# Interface mutations in a minibinder against a DUF1579 protein

The target, a bacterial DUF1579 domain-containing protein: MHDKMPVASAISINPTEPQIVEAEKLIANLCGRWQGVCRTWFEPGKLADESDITGTMAAVVGGQFLKHQYVGTIQGHPRSGEETWVFNAVTKRWQSAWIDSFHMNGAIMFSQGPALEDGCEVFGRYDVGPGVPPWGWKTVLRLHAPERLVIMALNVSPEGDEALAVETTYRRVAEVGNE

The starting minibinder, 65 residues long: MFEELIELFRYIFPSKNVMRSFFRKNEDIAYELLDELDSDDEDFDSIDEIIDFLVDVLFEYLIND

In silico complex, binder last:
């Protein structure tokens, strides 16, 4: 009930805003090297591939953007890609841009969505072809523990039906040597 | 036509349901591709059966290219 502080008239680019602090913490906690398993479904309920994957996550471009770069395989063929993540302080939403050598060869997937307690959930649309309403792609990133990270991606029909398409389960890799 | 559709589907997610969605909105393309594949002796009872067949053919080519 006491909210009459004169300081409120000053410009407040306040890094102590809870959502900005939590986003900075998430980015910092995601940084490092990761190794795990990537599971892929080409249709609901039928596992098509389960392959090793390695990734690195680093703060880039002044430190406010997170870059995830990864390398693996899909059905025995090389697969690589990257995601760029940022928390937009104006909209209070996470943004991501994704490119992949297999899943969307030749396109950039832009997605947006809310923060979660231990991660974020973003949604974007992509074009399929003439006459087809855009399909959706939902990505859920959850840092379940300092060393355990799960990134799920769901294909979303124009009618809203969700189907798990890609799931990456990561464990943090200790750095060799120090720092 | 086959090559053009392969090129299109390389730029989207490789999902059979996405391909089905394409053909359900472009049934004329489905019939034309079926004819190009010289499948006029096949017994299909519905457009859905035609689409399932075409999706399987295209998808196998895409993932084994």
């Amino acid at each position: 009930m006491h909210d009459k502080m004169p300081v409120a008239s000053a410009i407040s680019i306040n890094p102590t805003e809870p959502q900005i602090v939590e986003a900075e913490k998430l980015i910092a906690n995601l940084c490092g090297r990761w190794q795990g398993v990537c599971r892929t479904w080409f249709e609901p309920g039928k596992l098509a591939d389960e392959s090793d994957i390695t990734g690195t996550m680093a703060a880039v471009v002044g430190g406010q953007f997170l870059k995830h770069q990864y390398v693996g395989t899909i059905q025995g063929h090389p697969r690589s890609g990257e995601e760029t993540w940022v928390f937009n302080a104006v909209t209070k939403r996470w943004q991501s841009a994704w490119i992949d050598s297999f899943h969307m060869n030749g396109a950039i997937m832009f997605s947006q969505g809310p923060a979660l307690e231990d991660g974020c959930e973003v949604f974007g649309r992509y074009d399929v072809g003439p006459g087809v309403p855009p399909w959706g792609w939902k990505t859920v990133l959850r840092l379940h523990a300092p060393e355990r990270l799960v990134i799920m991606a769901l294909n979303v029909s124009p009618e809203g039906d969700e189907a798990l398409a890609v799931e990456t389960t990561y464990r943090r890799v200790a750095e060799v040597g120090n720092e | 036509m086959f090559e053009e559709l392969i090129e299109l589907f390389r730029y989207i997610f490789p999902s059979k349901n996405v391909m089905r969605s394409f053909f359900r909105k472009n049934e004329d393309i489905a019939y034309e591709l079926l004819d190009e594949l010289d499948s006029d002796d096949e017994d299909f009872d519905s457009i859905d059966e035609i689409i399932d067949f075409l999706v399987d053919v295209l998808f196998e080519y895409l993932i084994n290219d």

The site combined hydrophobic strand residues of the target (Trp98, Met109, Tyr126, Trp135, Trp137) with loops around its Phe42, Met104 and Val128. The starting binder met it mainly through helix 2 and the loop leading into it, while helix 4 rested against target Phe42.

Both the structures and the effects on binding were computed, not measured. Each trial was made on the best design so far, the baseline, and ranked against it.

## 1. Y11S/V18P

Binder Tyr11, in helix 1, lay against target Asn105 and Gly106, and binder Val18, in helix 2, against target Val128 and Trp135.

The pair ranked higher and became the baseline. Pro18 kept the valine's partners, while Ser11 only grazed the target. Binder Ile12, Ser15 and Arg20 gained polar bonds to target Met104, Asn155 and Glu43 respectively, and binder Ser21 lost its hydrogen bond to Trp135. Removing the tyrosine may have let the loop settle, or proline may have steadied the start of helix 2; neither was tested alone.

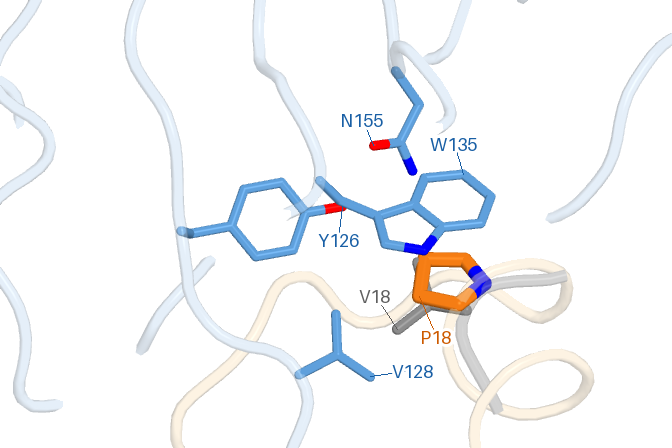
V18P, with the old side chain in gray, the new one in orange, and target Tyr126, Val128, Trp135 and Asn155 in blue. Each close-up shows one of several predicted models, with close polar atoms joined by dashes; the text goes by what most predictions agree on, which may be fewer bonds.

## 2. N17G

Asn17, in binder helix 2, leaned on target Trp135.

The ranking was essentially unchanged, and Asn17 stayed. Glycine made only glancing contact with target Phe42 and Trp135, while binder Ser21 regained its hydrogen bond to Trp135. Either the asparagine contributed little or the restored bond offset its loss.

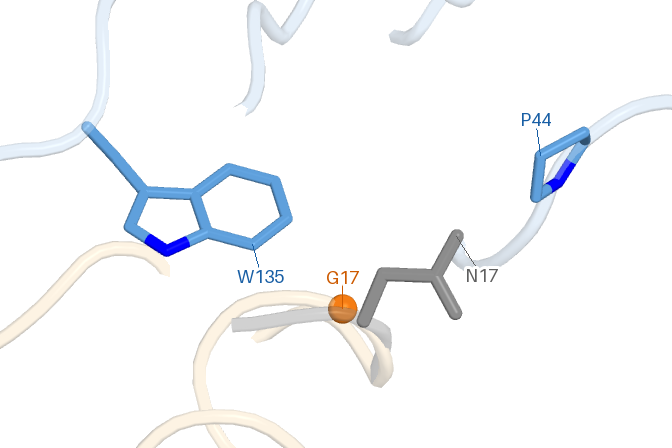
N17G beside target Pro44 and Trp135.

## 3. N26V

Binder Asn26, in the loop after helix 2, hydrogen-bonded to the backbone of target Pro130.

Valine ranked far lower and was dropped. The variant could not be placed reliably on the target. A valine side chain cannot donate a hydrogen bond, and its branching suits some turns poorly, so the mutation may have cost both an anchor and the loop's shape.

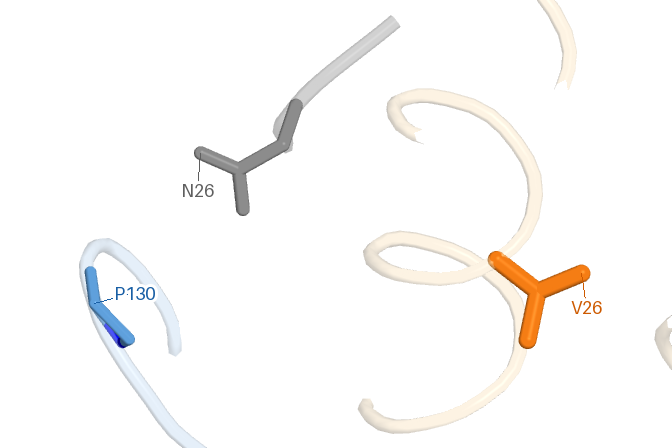
N26V overlaid on the baseline's pose, next to target Pro130.

## 4. L8F

Leu8, in binder helix 1, only just reached target Val128 and Gly129.

This variant ranked about level with the baseline and was not kept. Phe8 made fuller contact with both residues, and binder Phe22 picked up target Pro130. Extra hydrophobic contact along this target loop apparently added little.

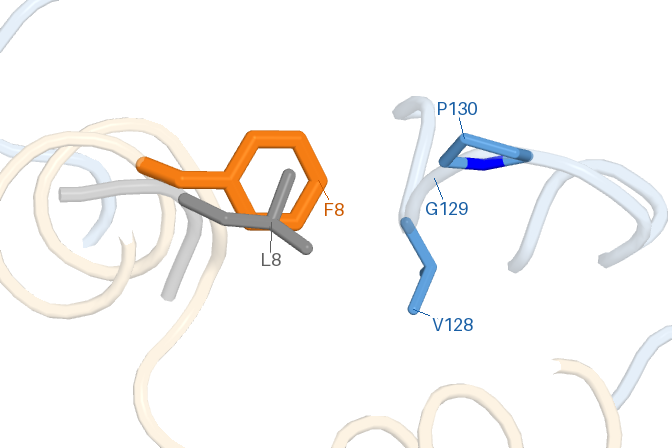
L8F with target Val128, Gly129 and Pro130.

## 5. K16Y/P18F

In binder helix 2, Lys16 touched target Phe42 and Glu43, making a backbone hydrogen bond with the first and a salt bridge with the second. Binder Pro18 sat against target Val128 and Trp135.

Together the mutations ranked far lower, and the baseline stood. No dependable binding mode emerged. The lost salt bridge or crowding by a ring at position 18 could have been responsible, and this trial alone could not separate them.

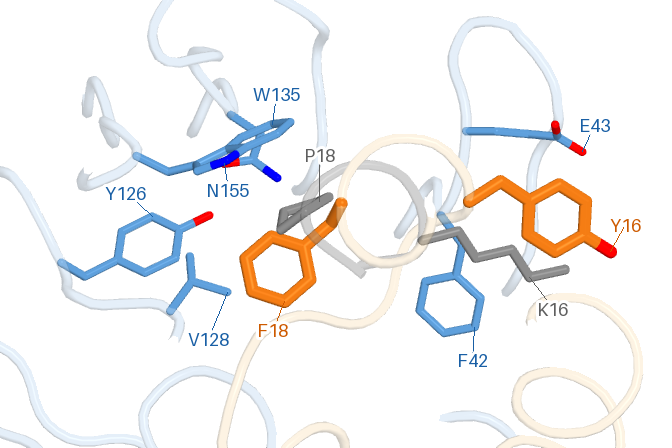
K16Y/P18F among target Phe42, Glu43, Tyr126, Val128 and Trp135.

## 6. P18W/K25A

Binder Pro18 contacted target Val128 and Trp135. Further along helix 2, Lys25 lay across target Gly131 and Val132.

The variant ranked lower and was set aside. Its position on the target was uncertain. Tryptophan may have been too large for the proline's space, although alanine also removed most of a side chain that had reached the target.

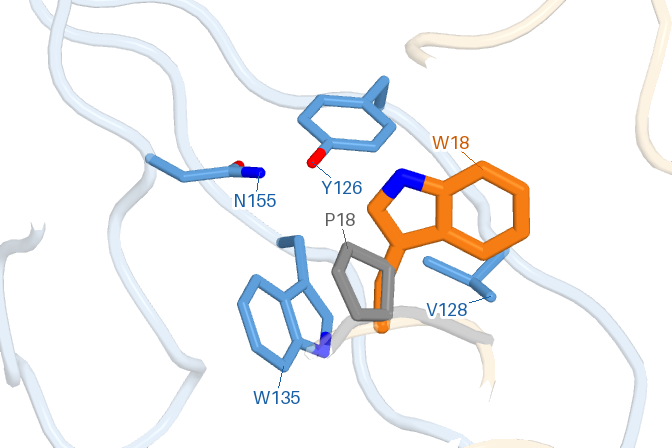
P18W with target Tyr126, Val128, Trp135 and Asn155.

## 7. I12L/N26Q

Binder Ile12, in the loop before helix 2, touched target Tyr126 and Val128 and shared a backbone hydrogen bond with Met104. Binder Asn26 bonded to the backbone of target Pro130.

Though both mutations were conservative, the design ranked far lower and was discarded. There was no trustworthy complex to inspect. Glutamine's extra methylene may have misplaced the amide, which would fit trial 3, but leucine's different branching could also have contributed.

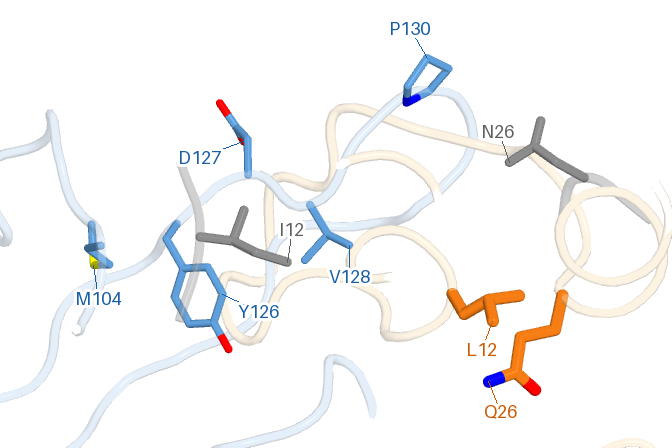
I12L/N26Q overlaid on the baseline's pose, with target Met104, Tyr126, Val128 and Pro130.

## 8. K16Y

Binder Lys16, with its backbone bond to target Phe42 and salt bridge to Glu43, was now mutated alone.

The ranking hardly moved, so lysine remained. Tyr16 gave up the salt bridge but kept the backbone bond and contact with both residues. The charge therefore seemed dispensable, pointing to P18F, alone or in combination, as the problem in trial 5.

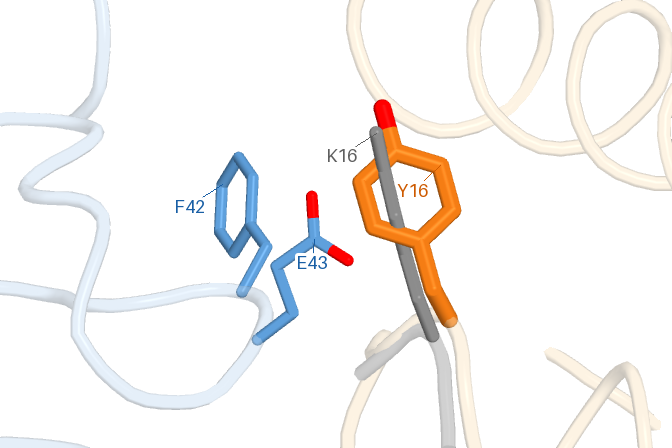
K16Y beside target Phe42 and Glu43.

## 9. K16V

The same binder lysine, next to target Phe42 and Glu43, was exchanged for a short, branched residue.

Valine ranked about the same as lysine and was not adopted. The backbone bond to Phe42 survived, although both binder salt bridges to Glu43, from positions 16 and 20, disappeared along with some nearby packing. Position 16 probably worked mainly through its backbone.

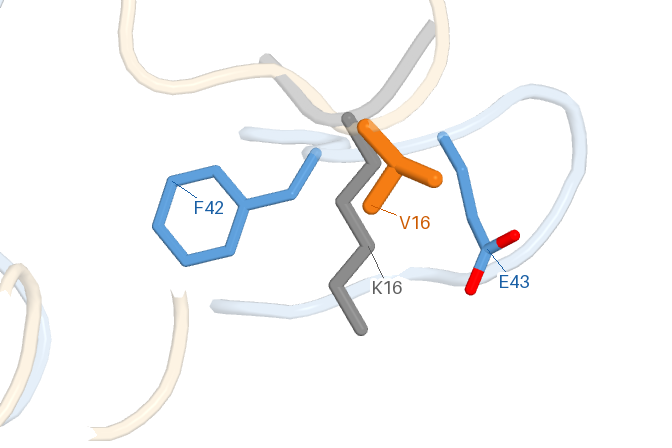
K16V beside target Phe42 and Glu43.

## 10. P14I/S21H

Binder Pro14, in the loop before helix 2, rested on target Phe102 and His103. Ser21, in that helix, touched target Trp135.

This pair ranked far higher and was carried forward. Ile14 stayed on Phe102 and made a backbone hydrogen bond to His103, plausibly through the amide hydrogen that proline lacks. His21 hydrogen-bonded to Trp135 and also reached target Val132 and Pro158, filling space that serine could not. Binder Phe13 traded target Met104 for Ala165 and Val166, and binder Ser15 lost its bond to target Asn155. Either mutation, or both, could explain the gain.

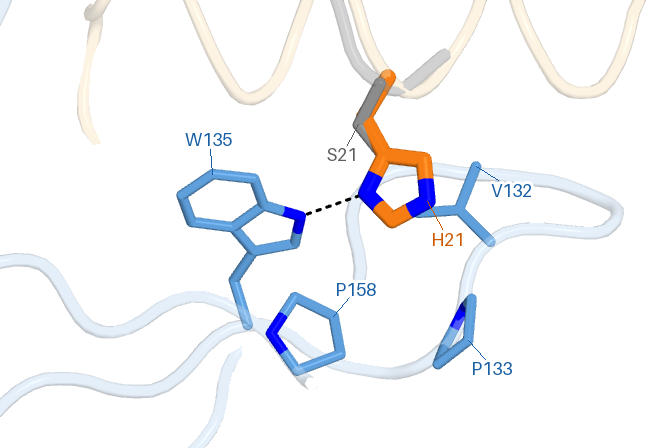
S21H among target Val132, Pro133, Trp135 and Pro158.

## 11. I14L/F22W

Binder Ile14 touched target Phe102 and bonded to His103, while Phe22, in binder helix 2, covered target Gly129 and Val132.

The result ranked far lower, leaving the baseline in place. Leu14 shifted toward target Tyr126 and Trp137 and lost the His103 bond, and Trp22 retained only Val132. Backbone bonds from binder Arg10 and Ile12 to target Asn105 and Met104 also vanished. The binder loop seemed to have slipped out of register, though either mutation might have caused that.

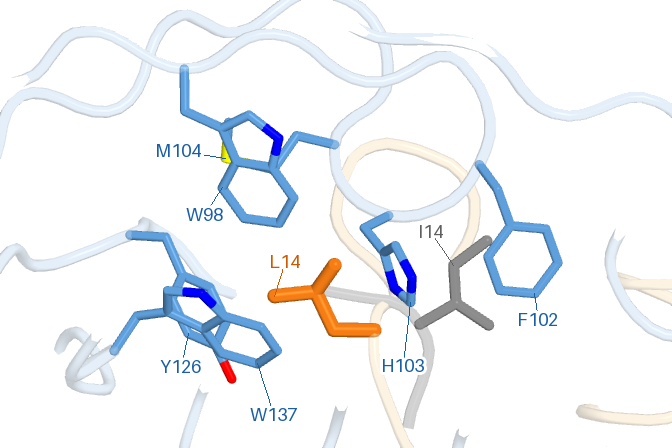
I14L with target Trp98, Phe102, His103, Tyr126 and Trp137.

## 12. R10E

Arg10, near the end of binder helix 1, made a backbone hydrogen bond with target Asn105.

Reversing its charge ranked far lower, and arginine was retained. The prediction gave no reliable arrangement of the two proteins. The old contact did not explain this, since glutamate offers the same backbone. One possibility is that negative charge was unfavorable near the target or at the helix's C-terminal end.

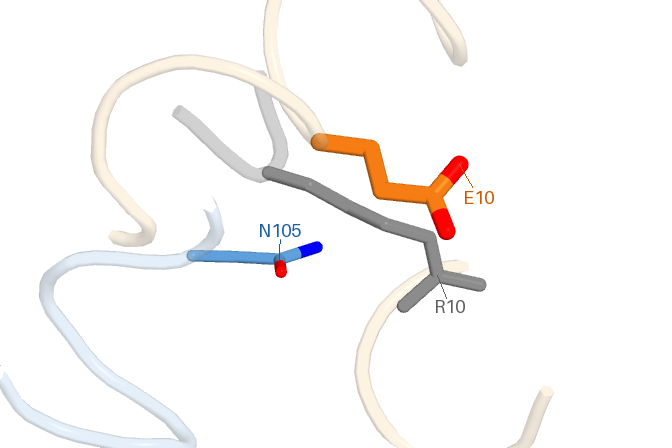
R10E next to target Asn105.

## 13. I12W/P18I

Binder Ile12 touched target Tyr126 and bonded to the Met104 backbone. Binder Pro18 lay against target Val128 and Trp135.

The double mutant ranked far lower and was not kept. Trp12 lost the Met104 bond and bonded to the backbone of target Asp127 instead, while binder Arg10 lost its bond to target Asn105. Ile18 kept the proline's partners and added Tyr126. Extra bulk at either position may have pulled the binder off its backbone pairing, which the new contacts apparently could not replace.

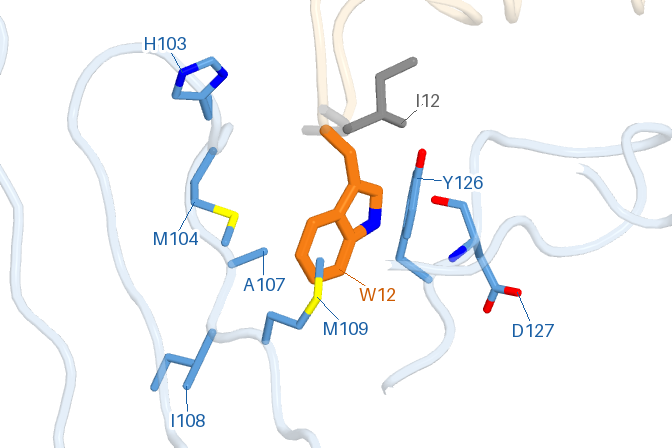
I12W among target His103, Met104, Met109, Tyr126 and Asp127.

## 14. F13P

Phe13, in the binder loop before helix 2, reached target His103, Tyr126, Trp137, Ala165 and Val166.

Proline ranked higher and entered the baseline. Its smaller ring nestled against target Met104, Met109, Tyr126 and Trp137. Binder Arg10 gained a backbone bond to Met104 and packing against target Asn105, and binder Ile14 reached target Phe42. Proline probably stiffened the loop and let the backbones draw closer while still offering a nonpolar surface.

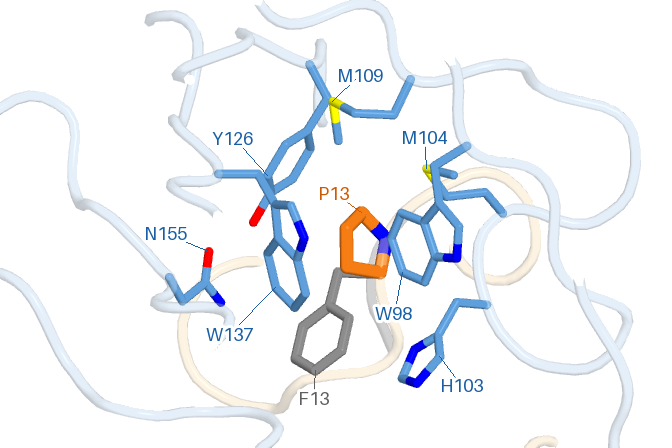
F13P among target Trp98, His103, Met104, Met109, Tyr126 and Trp137.

## 15. L8M/I12Q

Binder Leu8 touched target Gly129. Binder Ile12 lay on target Tyr126 and Val128, with its backbone bonded to Met104.

The ranking showed no real difference, and neither mutation was kept. Met8 still met Gly129. Gln12 preserved the Met104 bond and Tyr126 contact, and hydrogen-bonded to the Val128 backbone. Set beside trial 13, this suggested that backbone pairing mattered more at position 12 than a hydrophobic side chain.

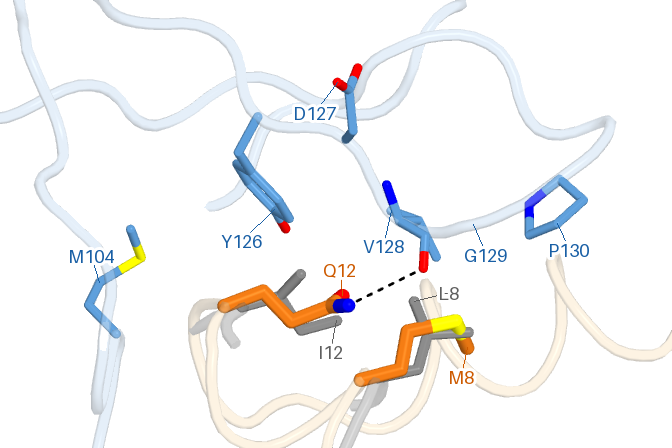
L8M/I12Q with target Met104, Tyr126, Val128 and Gly129.

## 16. R10K

Binder Arg10 now made backbone bonds with target Met104 and Asn105 and also rested against Asn105.

Lysine ranked on a par with arginine, which stayed. Both backbone bonds persisted, though the packing against Asn105 was lost. Together with trial 12, this suggested that the position accepted either positive residue but disfavored an acidic one.

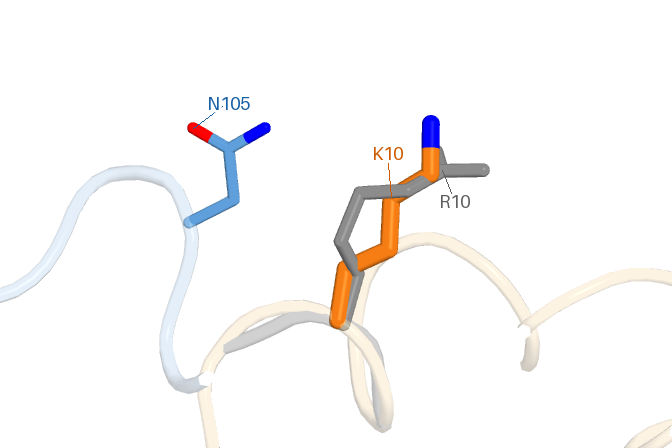
R10K next to target Asn105.

## The final design

The best design came from trial 14 and carried Y11S/F13P/P14I/V18P/S21H. It ranked far higher than the start, and its interface was predicted with confidence.

Final sequence: MFEELIELFRSIPISKNPMRHFFRKNEDIAYELLDELDSDDEDFDSIDEIIDFLVDVLFEYLIND

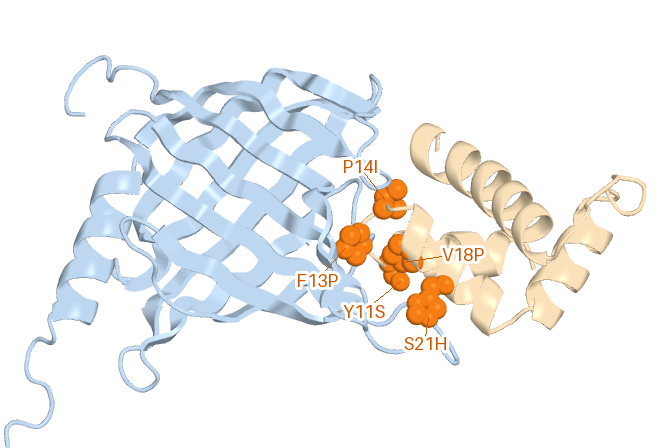
The final complex, with the target in pale blue, the binder in pale orange and the side chains changed from the start as orange spheres.

## What this target wants from a binder

The predictions favored a binder whose backbone paired with the target's loops: binder positions 10, 12 and 14 with target His103 to Asn105, and binder position 16 with target Phe42. Compact nonpolar side chains accompanied that pairing, with binder Pro13 against target Met104, Met109, Tyr126 and Trp137, binder Ile14 against target Phe102, and binder Pro18 against target Val128 and Trp135. Binder His21 added a ring able to hydrogen-bond to Trp135, and binder Asn26 offered a short amide to the backbone of target Pro130. Among the adopted mutations only F13P was isolated; Ser11 came with Pro18, and Ile14 with His21.

Binder positions 8, 16 and 17 tolerated substitution without predicted gain, position 10 accepted lysine, and position 12 accepted glutamine alongside Met8. The predictions disfavored glutamate at 10 and valine at 26. On the less certain evidence of paired mutations, they also argued against large side chains at 18, leucine or tryptophan at 12, leucine at 14, tryptophan at 22, alanine at 25 and glutamine at 26. Overall, they favored preserving the backbone pairing over adding bulk.